# An antibody Fv against a DUF2249 domain

A methionine on one helix of the target, a DUF2249 domain-containing protein from Pseudomonadota, offers its flexible, sulfur-bearing side chain to a binder. With a neighbouring valine and leucine it forms a nonpolar patch, in a site that also includes prolines, acids and arginines.

Target sequence: MPSHELDLRHLEAPEPMVRALDAANRLAPGGAVAIVAPRLPRPLLMELAHMGFDAEPEEAQADGSVRVVIRRPDDAETAA

Starting Fv: VH: EVQLVESGGGLIQPGGSLRLSCAASGFEFEDFFMSWVRQAPGKGLEWVSVIYDDGNTHYADSVKGRFTISRDNSKNTLYLQMSSLRAEDTAVYYCARHLGLSLDYWGQGTMVTVSS VL: DIQMTQSPFTLSASVGDRVTITCRASQSISNRLNWYQQKPGKAPKLLIYAANRLYSGVPSRFSGSESGTDFTLTISSLQPEDFATYYCQQRYSVPWTFGQGTKVEIK

The predicted pose of the binder on its target:
Amino acid sequence: MPSHELDLRHLEAPEPMVRALDAANRLAPGGAVAIVAPRLPRPLLMELAHMGFDAEPEEAQADGSVRVVIRRPDDAETAA
Amino acid sequence: EVQLVESGGGLIQPGGSLRLSCAASGFEFEDFFMSWVRQAPGKGLEWVSVIYDDGNTHYADSVKGRFTISRDNSKNTLYLQMSSLRAEDTAVYYCARHLGLSLDYWGQGTMVTVSS
Amino acid sequence: DIQMTQSPFTLSASVGDRVTITCRASQSISNRLNWYQQKPGKAPKLLIYAANRLYSGVPSRFSGSESGTDFTLTISSLQPEDFATYYCQQRYSVPWTFGQGTKVEIK
């Protein structure tokens, strides 16, 4: 489990997207970060996929928020 | 294949109103942020407005209070309602789809000319 | 508003040349910088996002870099189809301002 979690639930669009992408971009190869978005962040998941990152949304919480674990693969894994 | 087709441009007098439409196809329209970007003849690009997937909106200061961006997800259509038009609003208006924070697909544009 | 200053405004080059275009932000914008290519009469096309990530289908001769508030687009060996106008755009905060453009012309 990642040691850091970004709570983005208090932010209006586009700030959850902006902050999540910034956090992902700072990851070292093989690194991970968790975010908590106010709702299932489909546009974020699509951009992360284009970047070659893994993003694993968890089931929605009672308040509708979604926790997503974002992983940057090792460089060797993306070369294939 | 992603396609964006703008329409509704034309010649209008200052103070007039015009509604632009952008028909989208080839993707799940409701999931995406959408923008209007304009380009005056012989000039550079200017971002105009964005509408997000949650319905929130932002505008450039030059158009705030005069332009309204909206979307109809059931019709896969983006709109720009323009009012109190000025000569400096003369431009080709592009509809563009967001890939996160980038504009990865653009329409071919529709020309708006504001002249006496 | 964040101002984006491109240089040069116009650049004359020959096929095969290495071309460098610079964009400077008026404040720190992290890596939130895109590059677009526009040919006459056509809509712009995304080349590079997040300062240095190549968009799908863009030739590898294009690259982007950053140093502080300075961002650079490089074309390693200019091709005939690369004669166009290039724009940077910051995506740090609304309004998402563009640079004024750099026209790359045939020498």

The structures and binding effects described here all come from computation, and none has been measured. Binder residues are labelled HC (heavy chain) or LC (light chain), and unlabelled residues belong to the target. Numbering runs sequentially along each chain and follows no antibody scheme. Each mutant is built on and compared with the working design, the best one so far.

## 1. HC D53W and HC L99M

With HC D53W and HC L99M, predicted affinity is far lower, and the starting Fv remains the working design. HC D53 in CDR-H2 only grazes P43, while HC L99 in CDR-H3 rests against E47 and H50. The mutant cannot be placed reliably on the target, so its contacts are unknown. Tryptophan may be too bulky, or methionine may fit less well than branched leucine.

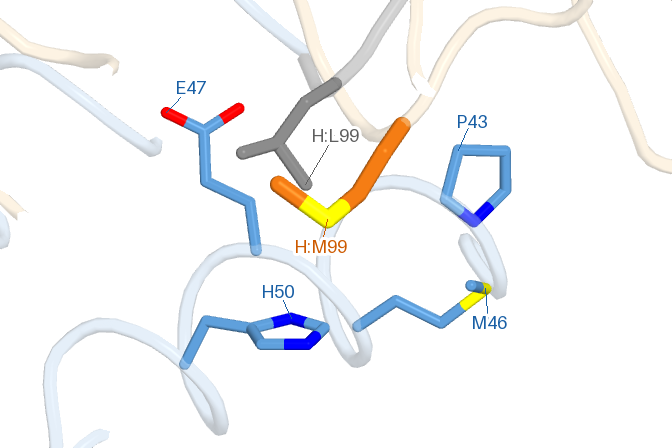
HC L99M beside P43, M46, E47 and H50, with the old side chain gray, the new one orange and target residues blue. Here and below, any dashes link polar atoms that lie close in one sampled model; only those that persist from model to model count as bonds in the text.

## 2. HC F33I and HC N56Y

HC F33I and HC N56Y are predicted to destabilize the complex greatly, and both are dropped. In the working design, HC F33 of CDR-H1 lies against M17, and HC N56 of CDR-H2 hydrogen-bonds to the A13 backbone. No dependable binding geometry emerges for the mutant. Aromatic rings pair well with methionine sulfur, so removing the ring is one plausible cost.

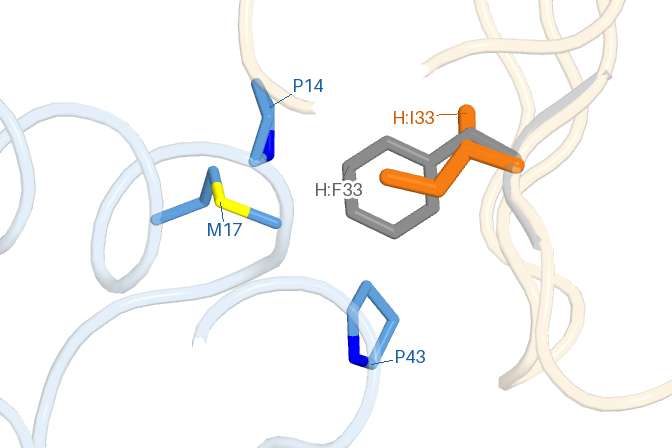
HC F33I, overlaid on the earlier design's pose, with P14, M17 and P43.

## 3. HC F32H and LC R32F

The modelled interface improves with HC F32H and LC R32F, and both enter the working design. HC H32 keeps its predecessor's contact with M46. In CDR-L1, where arginine meets only V18, LC F32 covers V18, L21 and D22. Elsewhere, HC F33 and HC D53 settle against P43, and LC Y49 against M51. A phenyl ring probably suits the valine and leucine better than a charged group does, although the two substitutions are not tested apart.

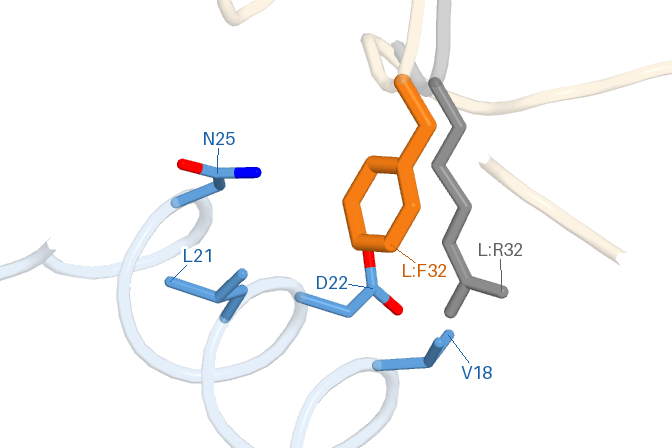
LC R32F with V18, L21, D22 and N25.

## 4. HC D31S and LC W96L

Combining HC D31S with LC W96L gives much lower predicted affinity, so neither is kept. In CDR-H1, HC S31 still touches R42 but cannot form aspartate's salt bridge. In CDR-L3, LC W96 lies against P14, whereas leucine finds no lasting contact. HC L101 also parts from L21. Proline stacks favorably on aromatic faces, so the missing tryptophan may account for part of the decline.

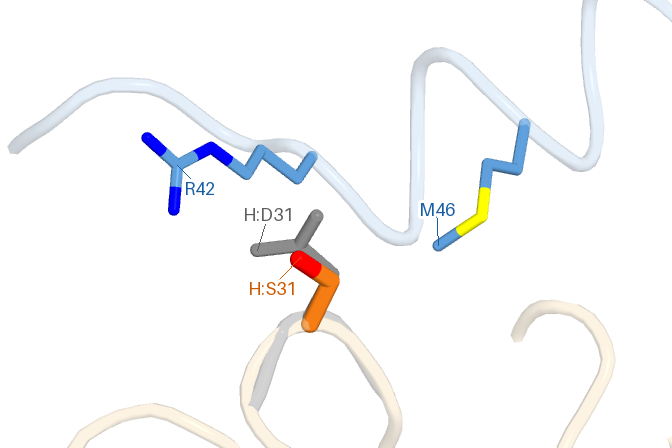
HC D31S with R42 and M46.

## 5. HC G100Y and LC R53S

HC G100Y and LC R53S make the modelled interface deteriorate sharply, and the working design stands. HC G100 in CDR-H3 sits just within reach of M17, P43 and E47. LC R53 in CDR-L2 lies along M51 and hydrogen-bonds to its backbone. The mutant's placement is uncertain, but tyrosine may not fit where glycine does, and serine is probably too short to replace arginine.

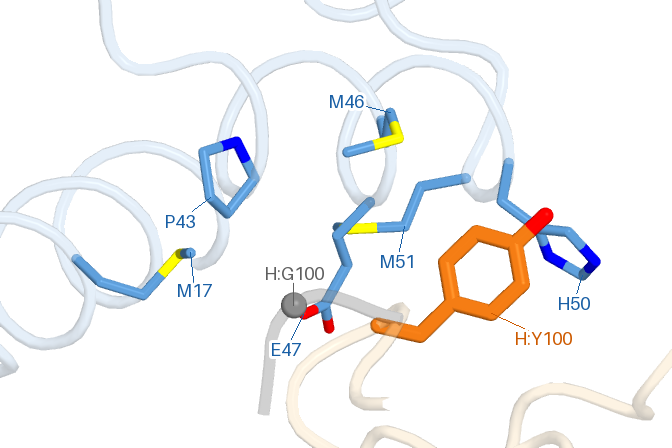
HC G100Y, overlaid on the earlier design's pose, among M17, P43, M46, E47, H50 and M51.

## 6. HC D31L and LC Y49R

The pair HC D31L and LC Y49R is predicted to destabilize the complex strongly and is discarded. HC L31 touches R42 and M46 but has no salt bridge. The framework residue LC Y49 hydrogen-bonds to the side chain and backbone of H50 and presses on H50 and M51, whereas arginine merely brushes them. Hydrogen bonds from the HC L101 backbone to E47 and from LC N31 to N25 also disappear, suggesting a disturbance that spreads across the interface.

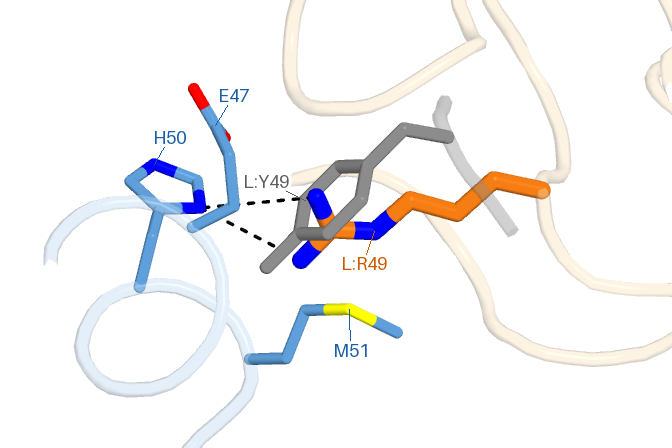
LC Y49R with E47, H50 and M51.

## 7. LC S30L and LC N31F

With LC S30L and LC N31F, predicted affinity is higher, and both are carried forward. The original serine hydrogen-bonds to D22 and the asparagine to N25. Now LC L30 rests on D22, and LC F31 spans L21, D22 and N25, while HC N56 loses its bond to the A13 backbone. Exposed hydrogen bonds compete with water and often contribute little, so covering this helix with nonpolar side chains may be the better trade.

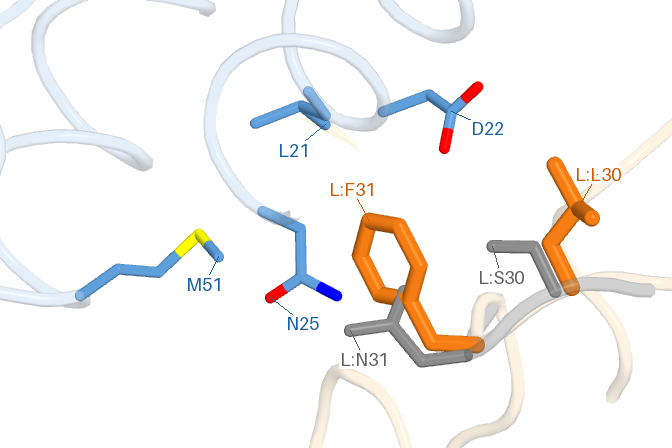
LC N31F and LC S30L with L21, D22, N25 and M51.

## 8. HC F33H and HC D54Y

The modelled interface deteriorates severely with HC F33H and HC D54Y, which are set aside. HC H33 retains phenylalanine's contact with P43 but loses M17. In CDR-H2, HC Y54 touches R39, as aspartate does, and adds A13. That extra reach may not make up for a smaller, more polar ring near M17 and the removal of a negative charge beside R39.

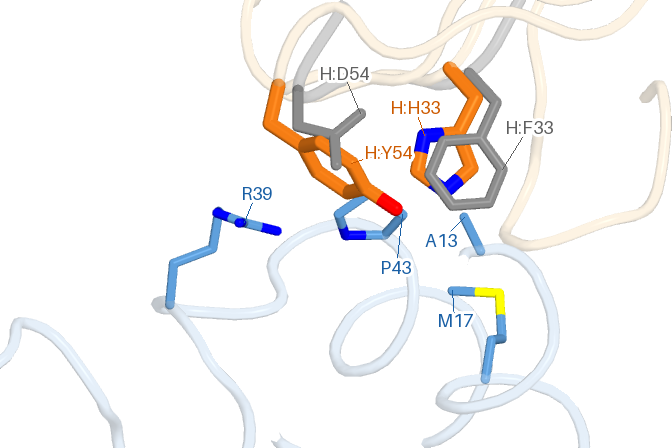
HC F33H and HC D54Y with A13, M17, R39 and P43.

## 9. HC D31Y and HC F33Y

HC D31Y and HC F33Y leave predicted affinity about the same, so the working design is unchanged. HC Y31 gives up the salt bridge but lies against R42 and M46, and HC Y33 preserves the contacts with M17 and P43. The salt bridge thus appears replaceable, perhaps because an aromatic ring is also a good partner for arginine.

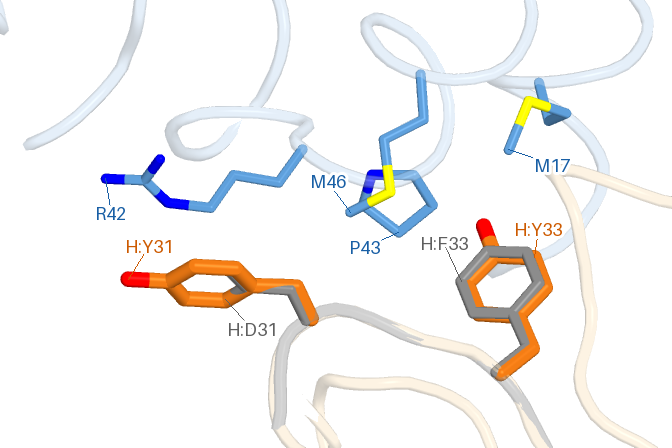
HC D31Y and HC F33Y with M17, R42, P43 and M46.

## 10. HC E28L and HC D31Y

The modelled interface is essentially as good with HC E28L and HC D31Y as without them, and neither is adopted. HC position 28 in CDR-H1 makes no persistent target contact as either glutamate or leucine. HC Y31 here touches R42 alone, which again suggests that tyrosine can stand in for the charged partner.

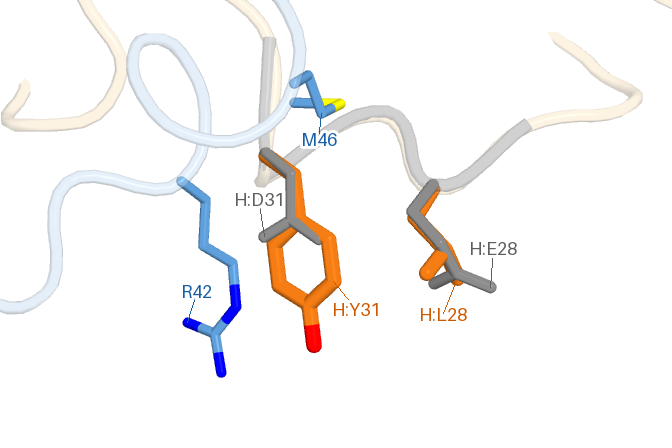
HC D31Y and HC E28L with R42 and M46.

## 11. HC F33Y and LC F31L

Together, HC F33Y and LC F31L have little effect on the predicted stability of the complex, and the working design stays. HC Y33 again meets M17 and P43. LC L31 holds on to N25 but no longer reaches L21 or D22. A smaller nonpolar side chain seems adequate there, unless a gain from the tyrosine masks a loss.

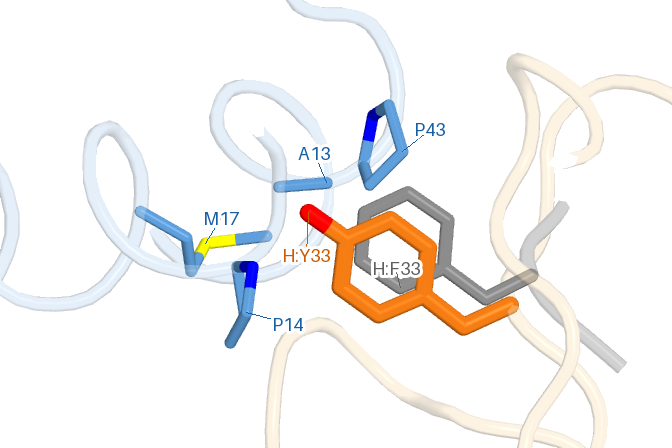
HC F33Y with A13, P14, M17 and P43.

## 12. HC F33L and LC R53I

Predicted affinity is much lower with HC F33L and LC R53I, and both are rejected. HC L33 still touches M17 and P43, though without an aromatic face. LC I53 stays against M51, but its side chain cannot donate the hydrogen bond to that residue's backbone. LC Y49 also loses M51, while HC D31 gains M46. The missing ring, the missing bond or both could be responsible.

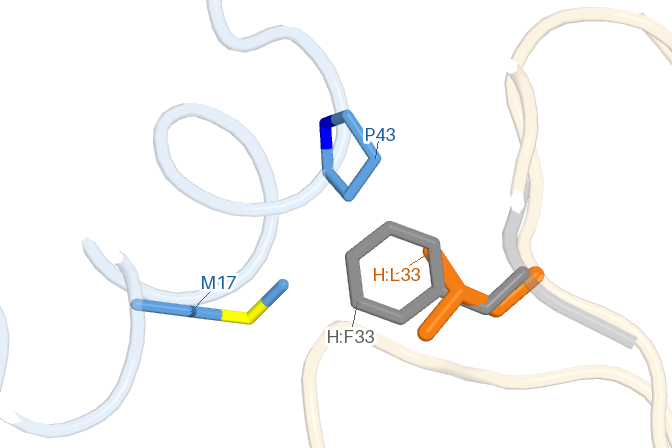
HC F33L with M17 and P43.

## 13. HC Y52R and LC R53K

HC Y52R with LC R53K is predicted to destabilize the complex substantially, so neither is retained. HC Y52 in CDR-H2 covers A13 and P14, whereas arginine reaches only A13. LC K53 keeps the positive charge but loses the hydrogen bond and most of the contact with M51. HC L99 separates from E47, and HC D31 picks up M46. Charge alone seems unable to reproduce the contacts of LC R53, and taking a ring away from P14 may add to the cost.

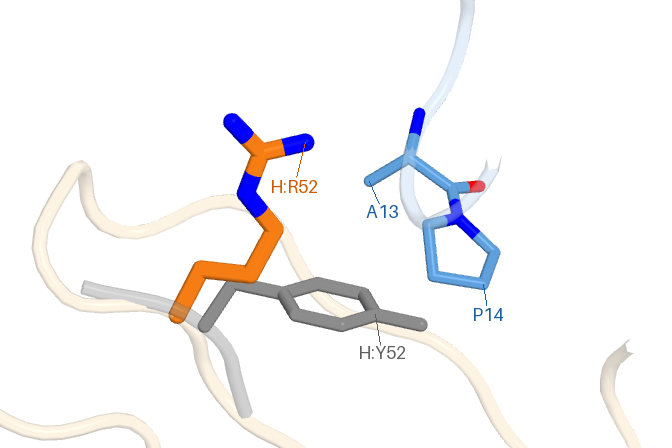
HC Y52R with A13 and P14.

## 14. HC G100R and LC F31G

With HC G100R and LC F31G, the modelled interface deteriorates greatly, and the pair is dropped. The mutant has no trustworthy pose, leaving only the old contacts to reason from. Arginine may crowd the place where HC G100 approaches M17, P43 and E47, while LC G31 has no side chain to cover L21, D22 and N25.

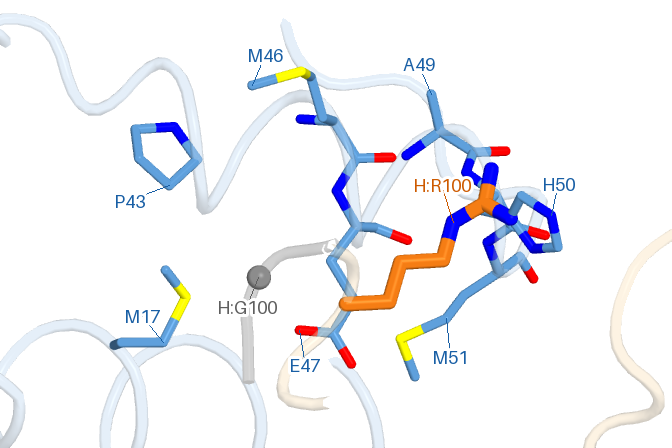
HC G100R, overlaid on the earlier design's pose, near M17, P43, M46, E47 and H50.

## 15. HC H58W and HC L99T

HC H58W and HC L99T give far lower predicted affinity and are not carried forward. HC H58 in CDR-H2 only skims A13 and P14, while HC L99 lies across M46, E47 and H50. How the mutant sits is unresolved. Threonine may be too short and polar for this helical surface, or tryptophan too large beside the target loop.

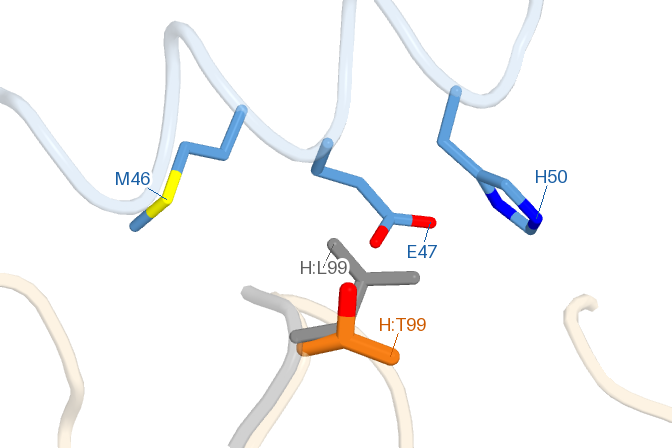
HC L99T with M46, E47 and H50.

## 16. HC F33Y and LC R91G

HC F33Y and LC R91G are predicted to stabilize the complex, and both join the working design. HC Y33 keeps M17 and P43. In CDR-L3, LC R91 grazes V18, and glycine makes no lasting contact. HC L99 loses M46, the HC L101 backbone loses its bond to E47, and LC Y49 no longer presses on H50. These contacts do not explain the gain. Because the other mutants containing HC F33Y are neutral, removing a bulky cation near V18 may help, but no mutant isolates that effect.

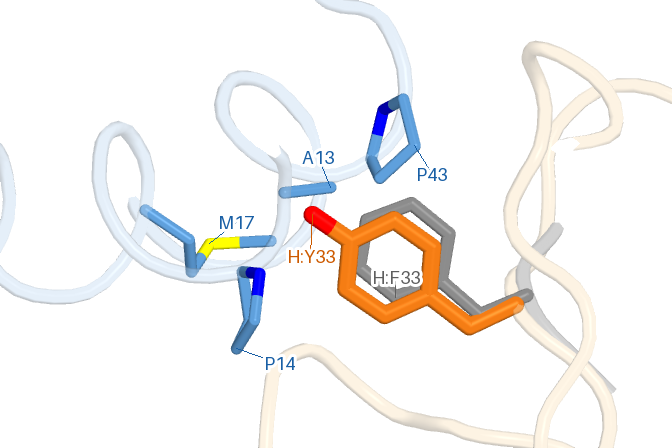
HC F33Y with A13, P14, M17 and P43.

## The resulting design

Mutant 16 is the best overall, with predicted affinity far higher than that of the starting Fv and a confidently modelled interface. It carries HC F32H and HC F33Y, along with LC S30L, LC N31F, LC R32F and LC R91G.

Final Fv: VH: EVQLVESGGGLIQPGGSLRLSCAASGFEFEDHYMSWVRQAPGKGLEWVSVIYDDGNTHYADSVKGRFTISRDNSKNTLYLQMSSLRAEDTAVYYCARHLGLSLDYWGQGTMVTVSS VL: DIQMTQSPFTLSASVGDRVTITCRASQSILFFLNWYQQKPGKAPKLLIYAANRLYSGVPSRFSGSESGTDFTLTISSLQPEDFATYYCQQGYSVPWTFGQGTKVEIK

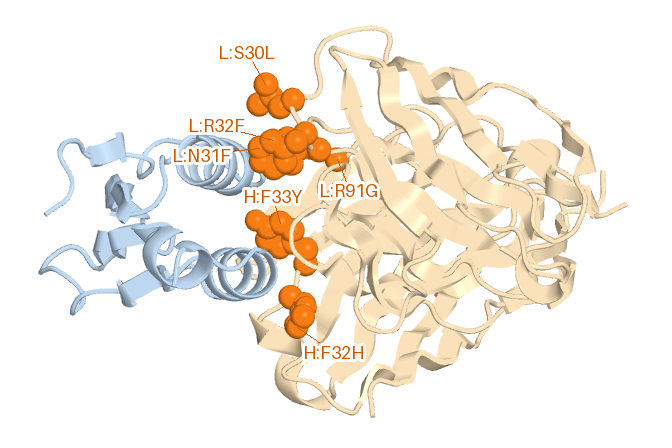
The whole final complex, with the target pale blue, the binder pale orange and side chains that differ from the start as orange spheres.

## What this target wants from a binder

The predictions favor nonpolar CDR-L1 side chains along the helix from V18 to N25: leucine at LC 30, phenylalanine or leucine at LC 31, and phenylalanine at LC 32. They also favor phenylalanine or tyrosine at HC 33 against M17 and P43, and the rings of HC Y52 and LC W96 around P14. In the best model, HC L99 covers E47 and H50, HC L101 covers M17 and V18, HC H32 meets M46, and LC 91 is glycine.

The polar contacts that appear worth keeping are the hydrogen bonds from LC Y49 and LC R53 to the backbones of H50 and M51, respectively, and the salt bridge from HC D54 to R39. Opposite R42, HC 31 accepts aspartate or tyrosine.

The predictions argue against bulky side chains at HC 100, aliphatic residues or histidine at HC 33, and replacing HC L99, LC Y49, LC R53 or the rings around P14. Since every mutant carries two substitutions, each of these preferences for a single position remains an inference.